The target is a bacteriophage protein with this sequence: MKIVTRMEAAKSGLNRFYTGKPCRNGHIAERYVINGTCVECANNSAKRHSNEFVMALRAAQGDV

The starting antibody Fv, numbered sequentially along each chain, is: VH: QITLKESGPTLVKPTQTLTLTCTVSGFSLTSYNVNWIRQPPGKALEWLGVINHLGQKRYNAAFMSRLTITKDNSKNQVVLTMNNMDPVDTATYYCARESDPNSSKELDYWGQGTLVTVSS VL: DIQMTQSPSSLSASVGDRVTITCKASQDIDYGLAWYQQKPGKAPKLLIYFAYFRHTGVPDRFSGSGYGTDFTFTISSLQPEDIATYFCQQSLLDELTFGQGTKLEIK

All structures and binding outcomes here are computed predictions, with no experimental measurements behind them.

Heavy S103, in CDR-H3, hydrogen-bonds to target N25 and R48 and rests against N44 and S45. Is heavy S103N one to keep or toss? Toss: predicted binding is far worse. The model cannot place this design reliably, so its contacts are unknown, but the site may be too tight for asparagine.

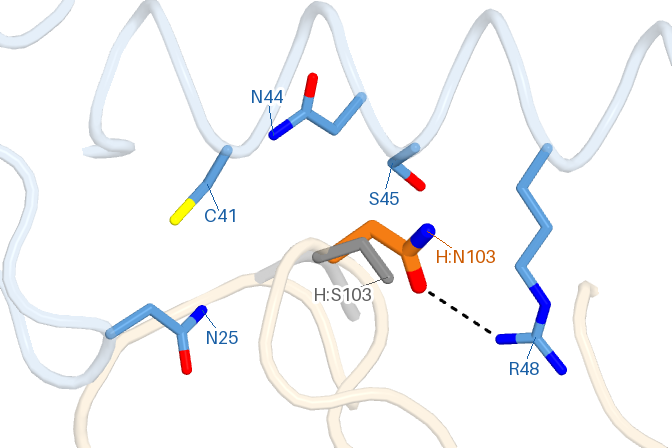
Heavy S103N is shown with the old side chain gray, the new one orange, and target N25, N44, S45 and R48 blue. These views use one predicted model apiece and draw its polar contacts as dashes; only those that persist from model to model count as bonds in the text.

Neighbouring heavy S104 hydrogen-bonds to target R48 and, through its backbone, to S45. Would heavy S104N hold the target more firmly? No, about as firmly in the prediction, so the parent stays. Asparagine exchanges the R48 bond for another to S45, while light Y31 loses its bond to target A46. Gain and losses may cancel.

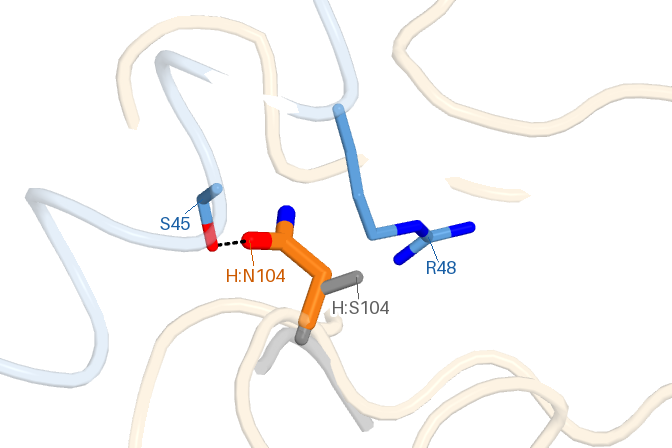
Heavy S104N appears with target S45 and R48.

Light D94, in CDR-L3, contacts target R24 and forms a salt bridge with R31. Might light D94M be expected to bind more poorly? Yes, far more poorly. No dependable complex emerges, plausibly because methionine offers no negative charge to these arginines.

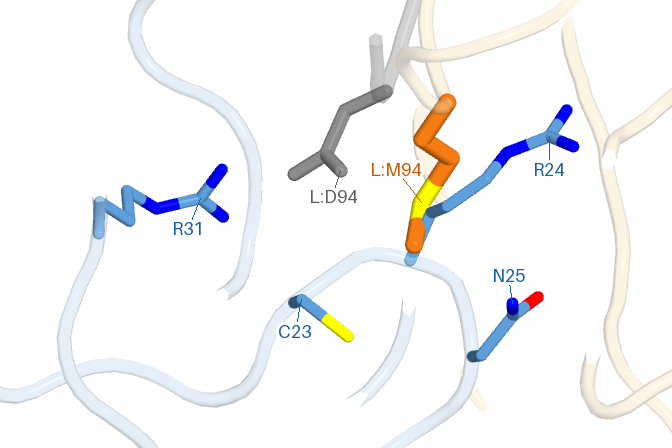
Light D94M is laid onto the parent's pose beside target C23, R24, N25 and R31.

Heavy D100, in CDR-H3, lies against target R48. Where does heavy D100W stand relative to the parent? Far behind in predicted binding, and its placement is uncertain. Tryptophan may crowd the loop, and it removes a negative charge beside the arginine.

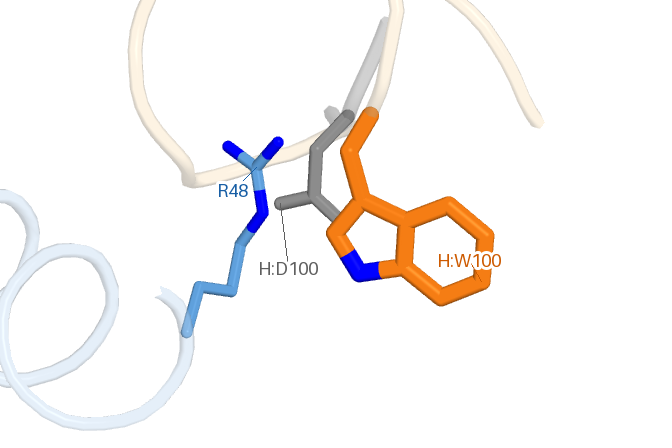
Heavy D100W appears with target R48.

Heavy K105, also in CDR-H3, leans on target R24. How does heavy K105S affect the bound state? The modelled complex is stabilised, and this design becomes the parent. Serine retains the contact and adds a hydrogen bond to R24, while heavy Q56 reaches target P22. Removing a positive charge beside arginine probably helps.

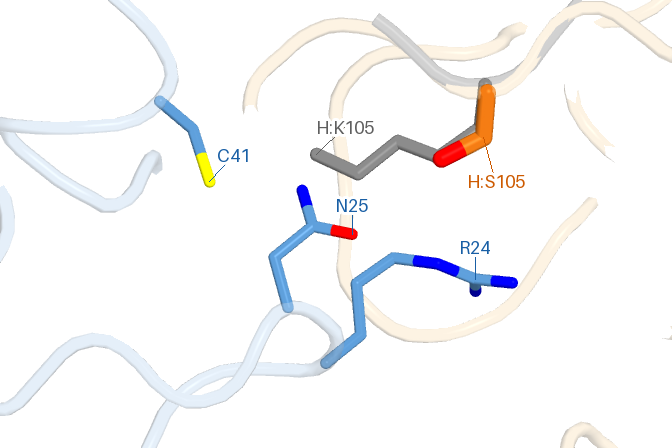
Heavy K105S appears with target R24, N25 and C41.

Light F50, in CDR-L2, sits against target S45, R48 and H49. Keep or toss light F50R? Either, as predicted binding hardly moves, and the parent stays. Arginine touches only S45, suggesting that the ring's other contacts are dispensable.

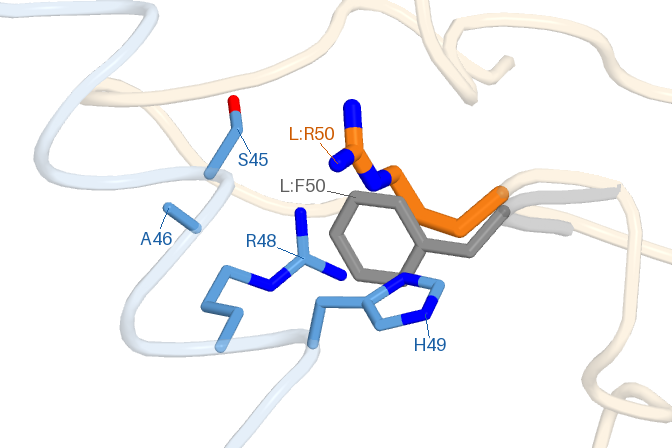
Light F50R appears with target S45, A46, R48 and H49.

Heavy N33, in CDR-H1, hydrogen-bonds to target N25. Would heavy N33Q give a firmer hold? No, the computed hold is much the same, and the mutation is left out. The longer amide makes the same bond, which may explain the tie, although light D28 loses a backbone bond to target N35.

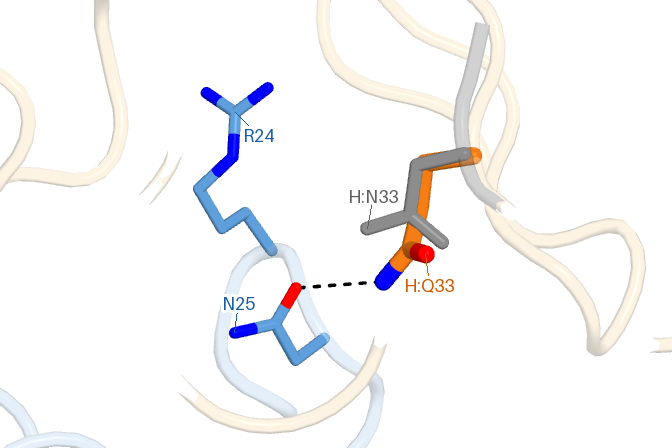
Heavy N33Q appears with target R24 and N25.

Heavy S104 still hydrogen-bonds to target S45 and R48. Might heavy S104H bind more poorly? No, it is expected to bind better, and it joins heavy K105S in the parent. Histidine gives up the R48 bond but both bonds to and packs against S45. Light L92 and L93 gain contacts with target N35 and G36, while light D28 loses its bond to target N35. Asparagine also bonds to S45 without benefit, so the ring's packing may make the difference.

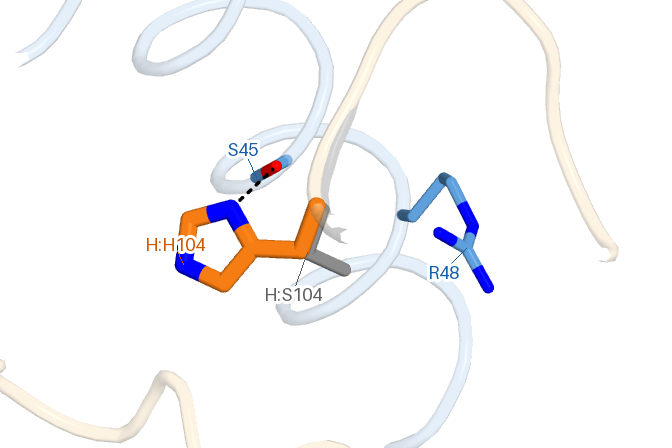
Heavy S104H appears with target S45 and R48.

Light D94 hydrogen-bonds to target R24 and pairs with R31. Where does light D94L stand against the parent? Far behind, by prediction, with no trustworthy bound arrangement. Leucine is close to aspartate in shape, which points to lost charge and polarity as the cause.

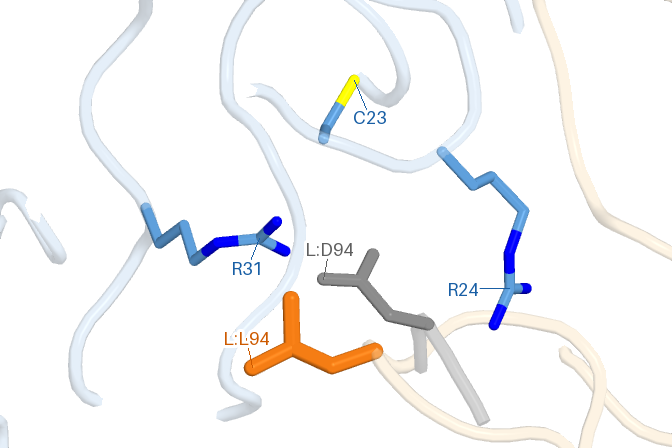
Light D94L appears with target C23, R24 and R31.

Light F50 still covers target S45, R48 and H49. What does light F50D do to the bound state? Its predicted stability is essentially unaltered, so the parent stays. Aspartate forms a salt bridge with R48 and a hydrogen bond to H49. Other contacts shift, with heavy D100 leaving target R48, so the new polar bonds may only repay lost packing.

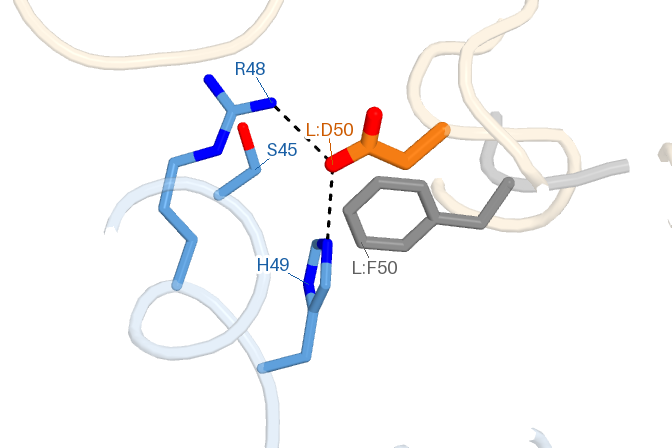
Light F50D appears with target S45, R48 and H49.

Light F53, in CDR-L2, nestles against target H49, E52 and F53. Keep or toss light F53Y? Toss, because predicted binding worsens. Tyrosine adds a hydrogen bond to H49 but loses touch with target F53, and light L92 parts from target N35. The aromatic contact seems worth more than the new bond.

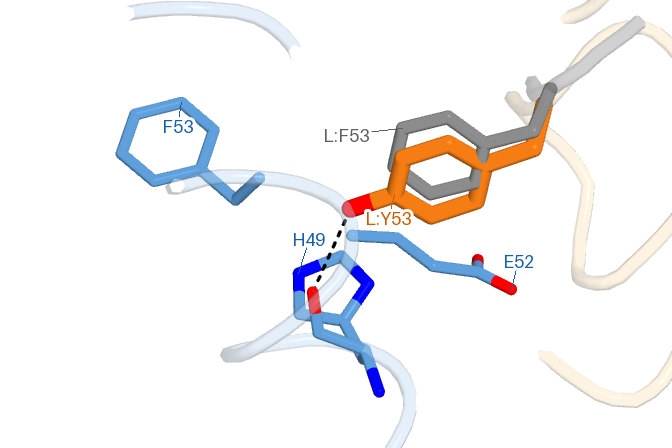
Light F53Y appears with target H49, E52 and F53.

Light L96, in CDR-L3, touches target R24. Would light L96Q grip more firmly? No, the modelled grip is similar, and leucine stays. Glutamine still touches R24, so this contact apparently tolerates a polar side chain. Light L93 gains contact with target T37, while heavy Q56 leaves target P22.

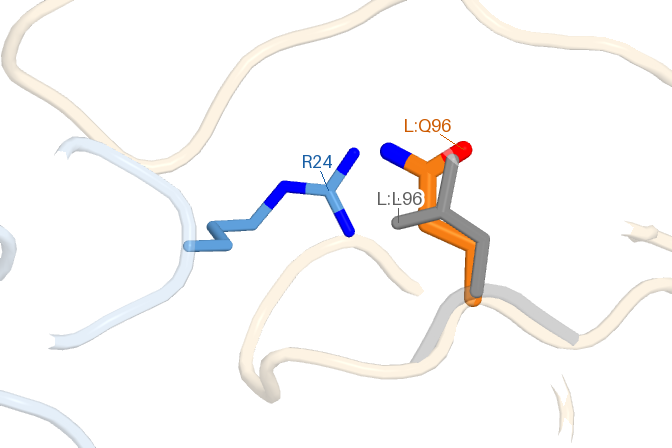
Light L96Q appears with target R24.

Heavy R58, in CDR-H2, bonds to the backbone of target P22, lies along R24 and sits near the positive R31. Might heavy R58F bind more poorly? No, better binding is predicted, and the mutation is carried forward. Phenylalanine gives up the hydrogen bond and packs against target C23 and R24, probably relieving charge repulsion while still covering the surface.

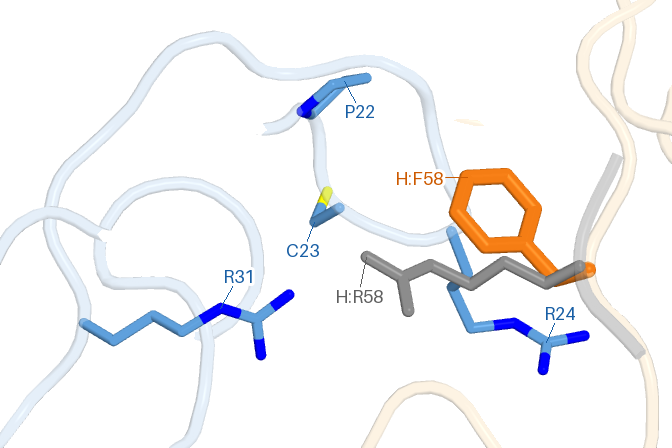
Heavy R58F appears with target P22, C23, R24 and R31.

Light Y31, in CDR-L1, rests on target H49. Where does light Y31H stand? Level with the parent in predicted binding, so tyrosine stays. Histidine makes the same contact, suggesting that either ring serves.

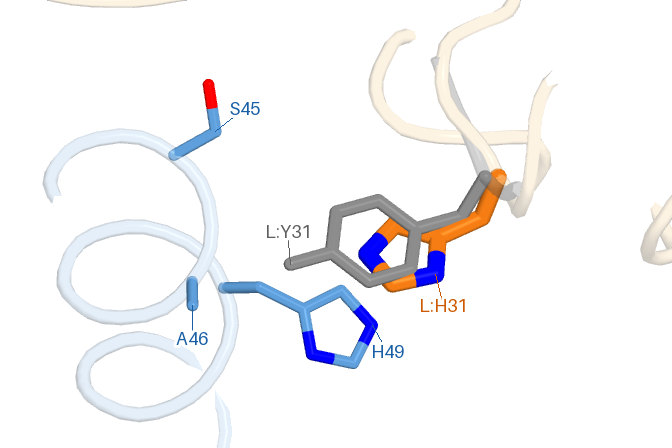
Light Y31H appears with target S45, A46 and H49.

Light D94 now touches target C23 as well as bonding to R24 and R31. How does light D94Y affect the bound state? The modelled complex is destabilised. Tyrosine keeps only a backbone bond to R24, and contacts elsewhere with target N35, T37 and S45 disappear. Losing the R31 salt bridge is a likely cause, consistent with the other uncharged replacements here.

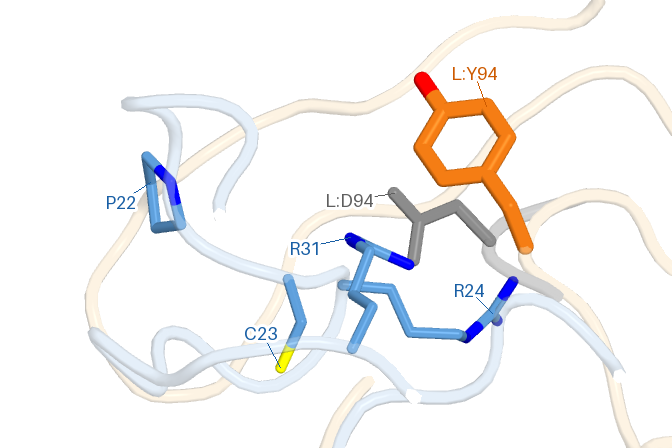
Light D94Y appears with target P22, C23, R24 and R31.

Heavy N102, in CDR-H3, hydrogen-bonds to target H27 and, through its backbone, to N44. Keep or toss heavy N102D? Toss: computed binding is worse. Aspartate keeps both bonds and adds packing, so its own contacts do not explain the result. The cost may lie at heavy H104, which loses contact with target T37 and C41.

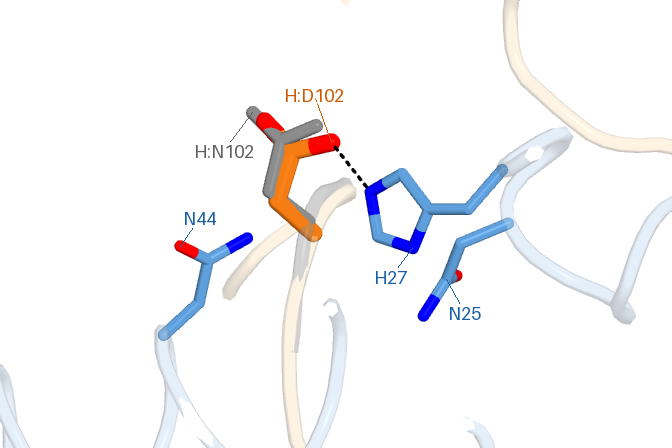
Heavy N102D appears with target N25, H27 and N44.

The best design carries heavy R58F, S104H and K105S, and is predicted to bind far better than the start: VH: QITLKESGPTLVKPTQTLTLTCTVSGFSLTSYNVNWIRQPPGKALEWLGVINHLGQKFYNAAFMSRLTITKDNSKNQVVLTMNNMDPVDTATYYCARESDPNSHSELDYWGQGTLVTVSS VL: DIQMTQSPSSLSASVGDRVTITCKASQDIDYGLAWYQQKPGKAPKLLIYFAYFRHTGVPDRFSGSGYGTDFTFTISSLQPEDIATYFCQQSLLDELTFGQGTKLEIK

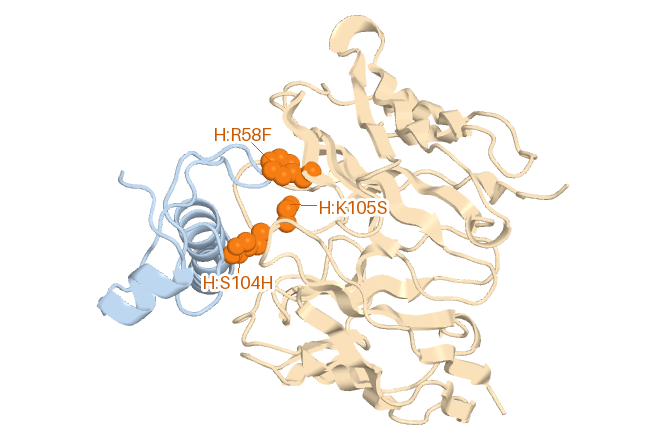
The final complex shows the target in pale blue and the binder in pale orange, with the mutated side chains as orange spheres.

The predictions favor a binder that meets the target's arginines with acids: light D94 at target R31, heavy E98 at target R24 and heavy E106 at target R48. Of these, only light D94 is varied, and methionine, leucine and tyrosine all fall short. Near target R24 and R31, the models prefer uncharged residues to positive ones, with phenylalanine at heavy 58 and serine at heavy 105.

In CDR-H3, they favor a neutral amide at heavy 102, a small serine at heavy 103 and a histidine at heavy 104 that can both pack and hydrogen-bond around target S45. Tryptophan at heavy 100 is best avoided. Farther along the target helix, light 53 does better with phenylalanine than with tyrosine. Heavy 33 and light 31, 50 and 96 tolerate the replacements tried, without a predicted gain.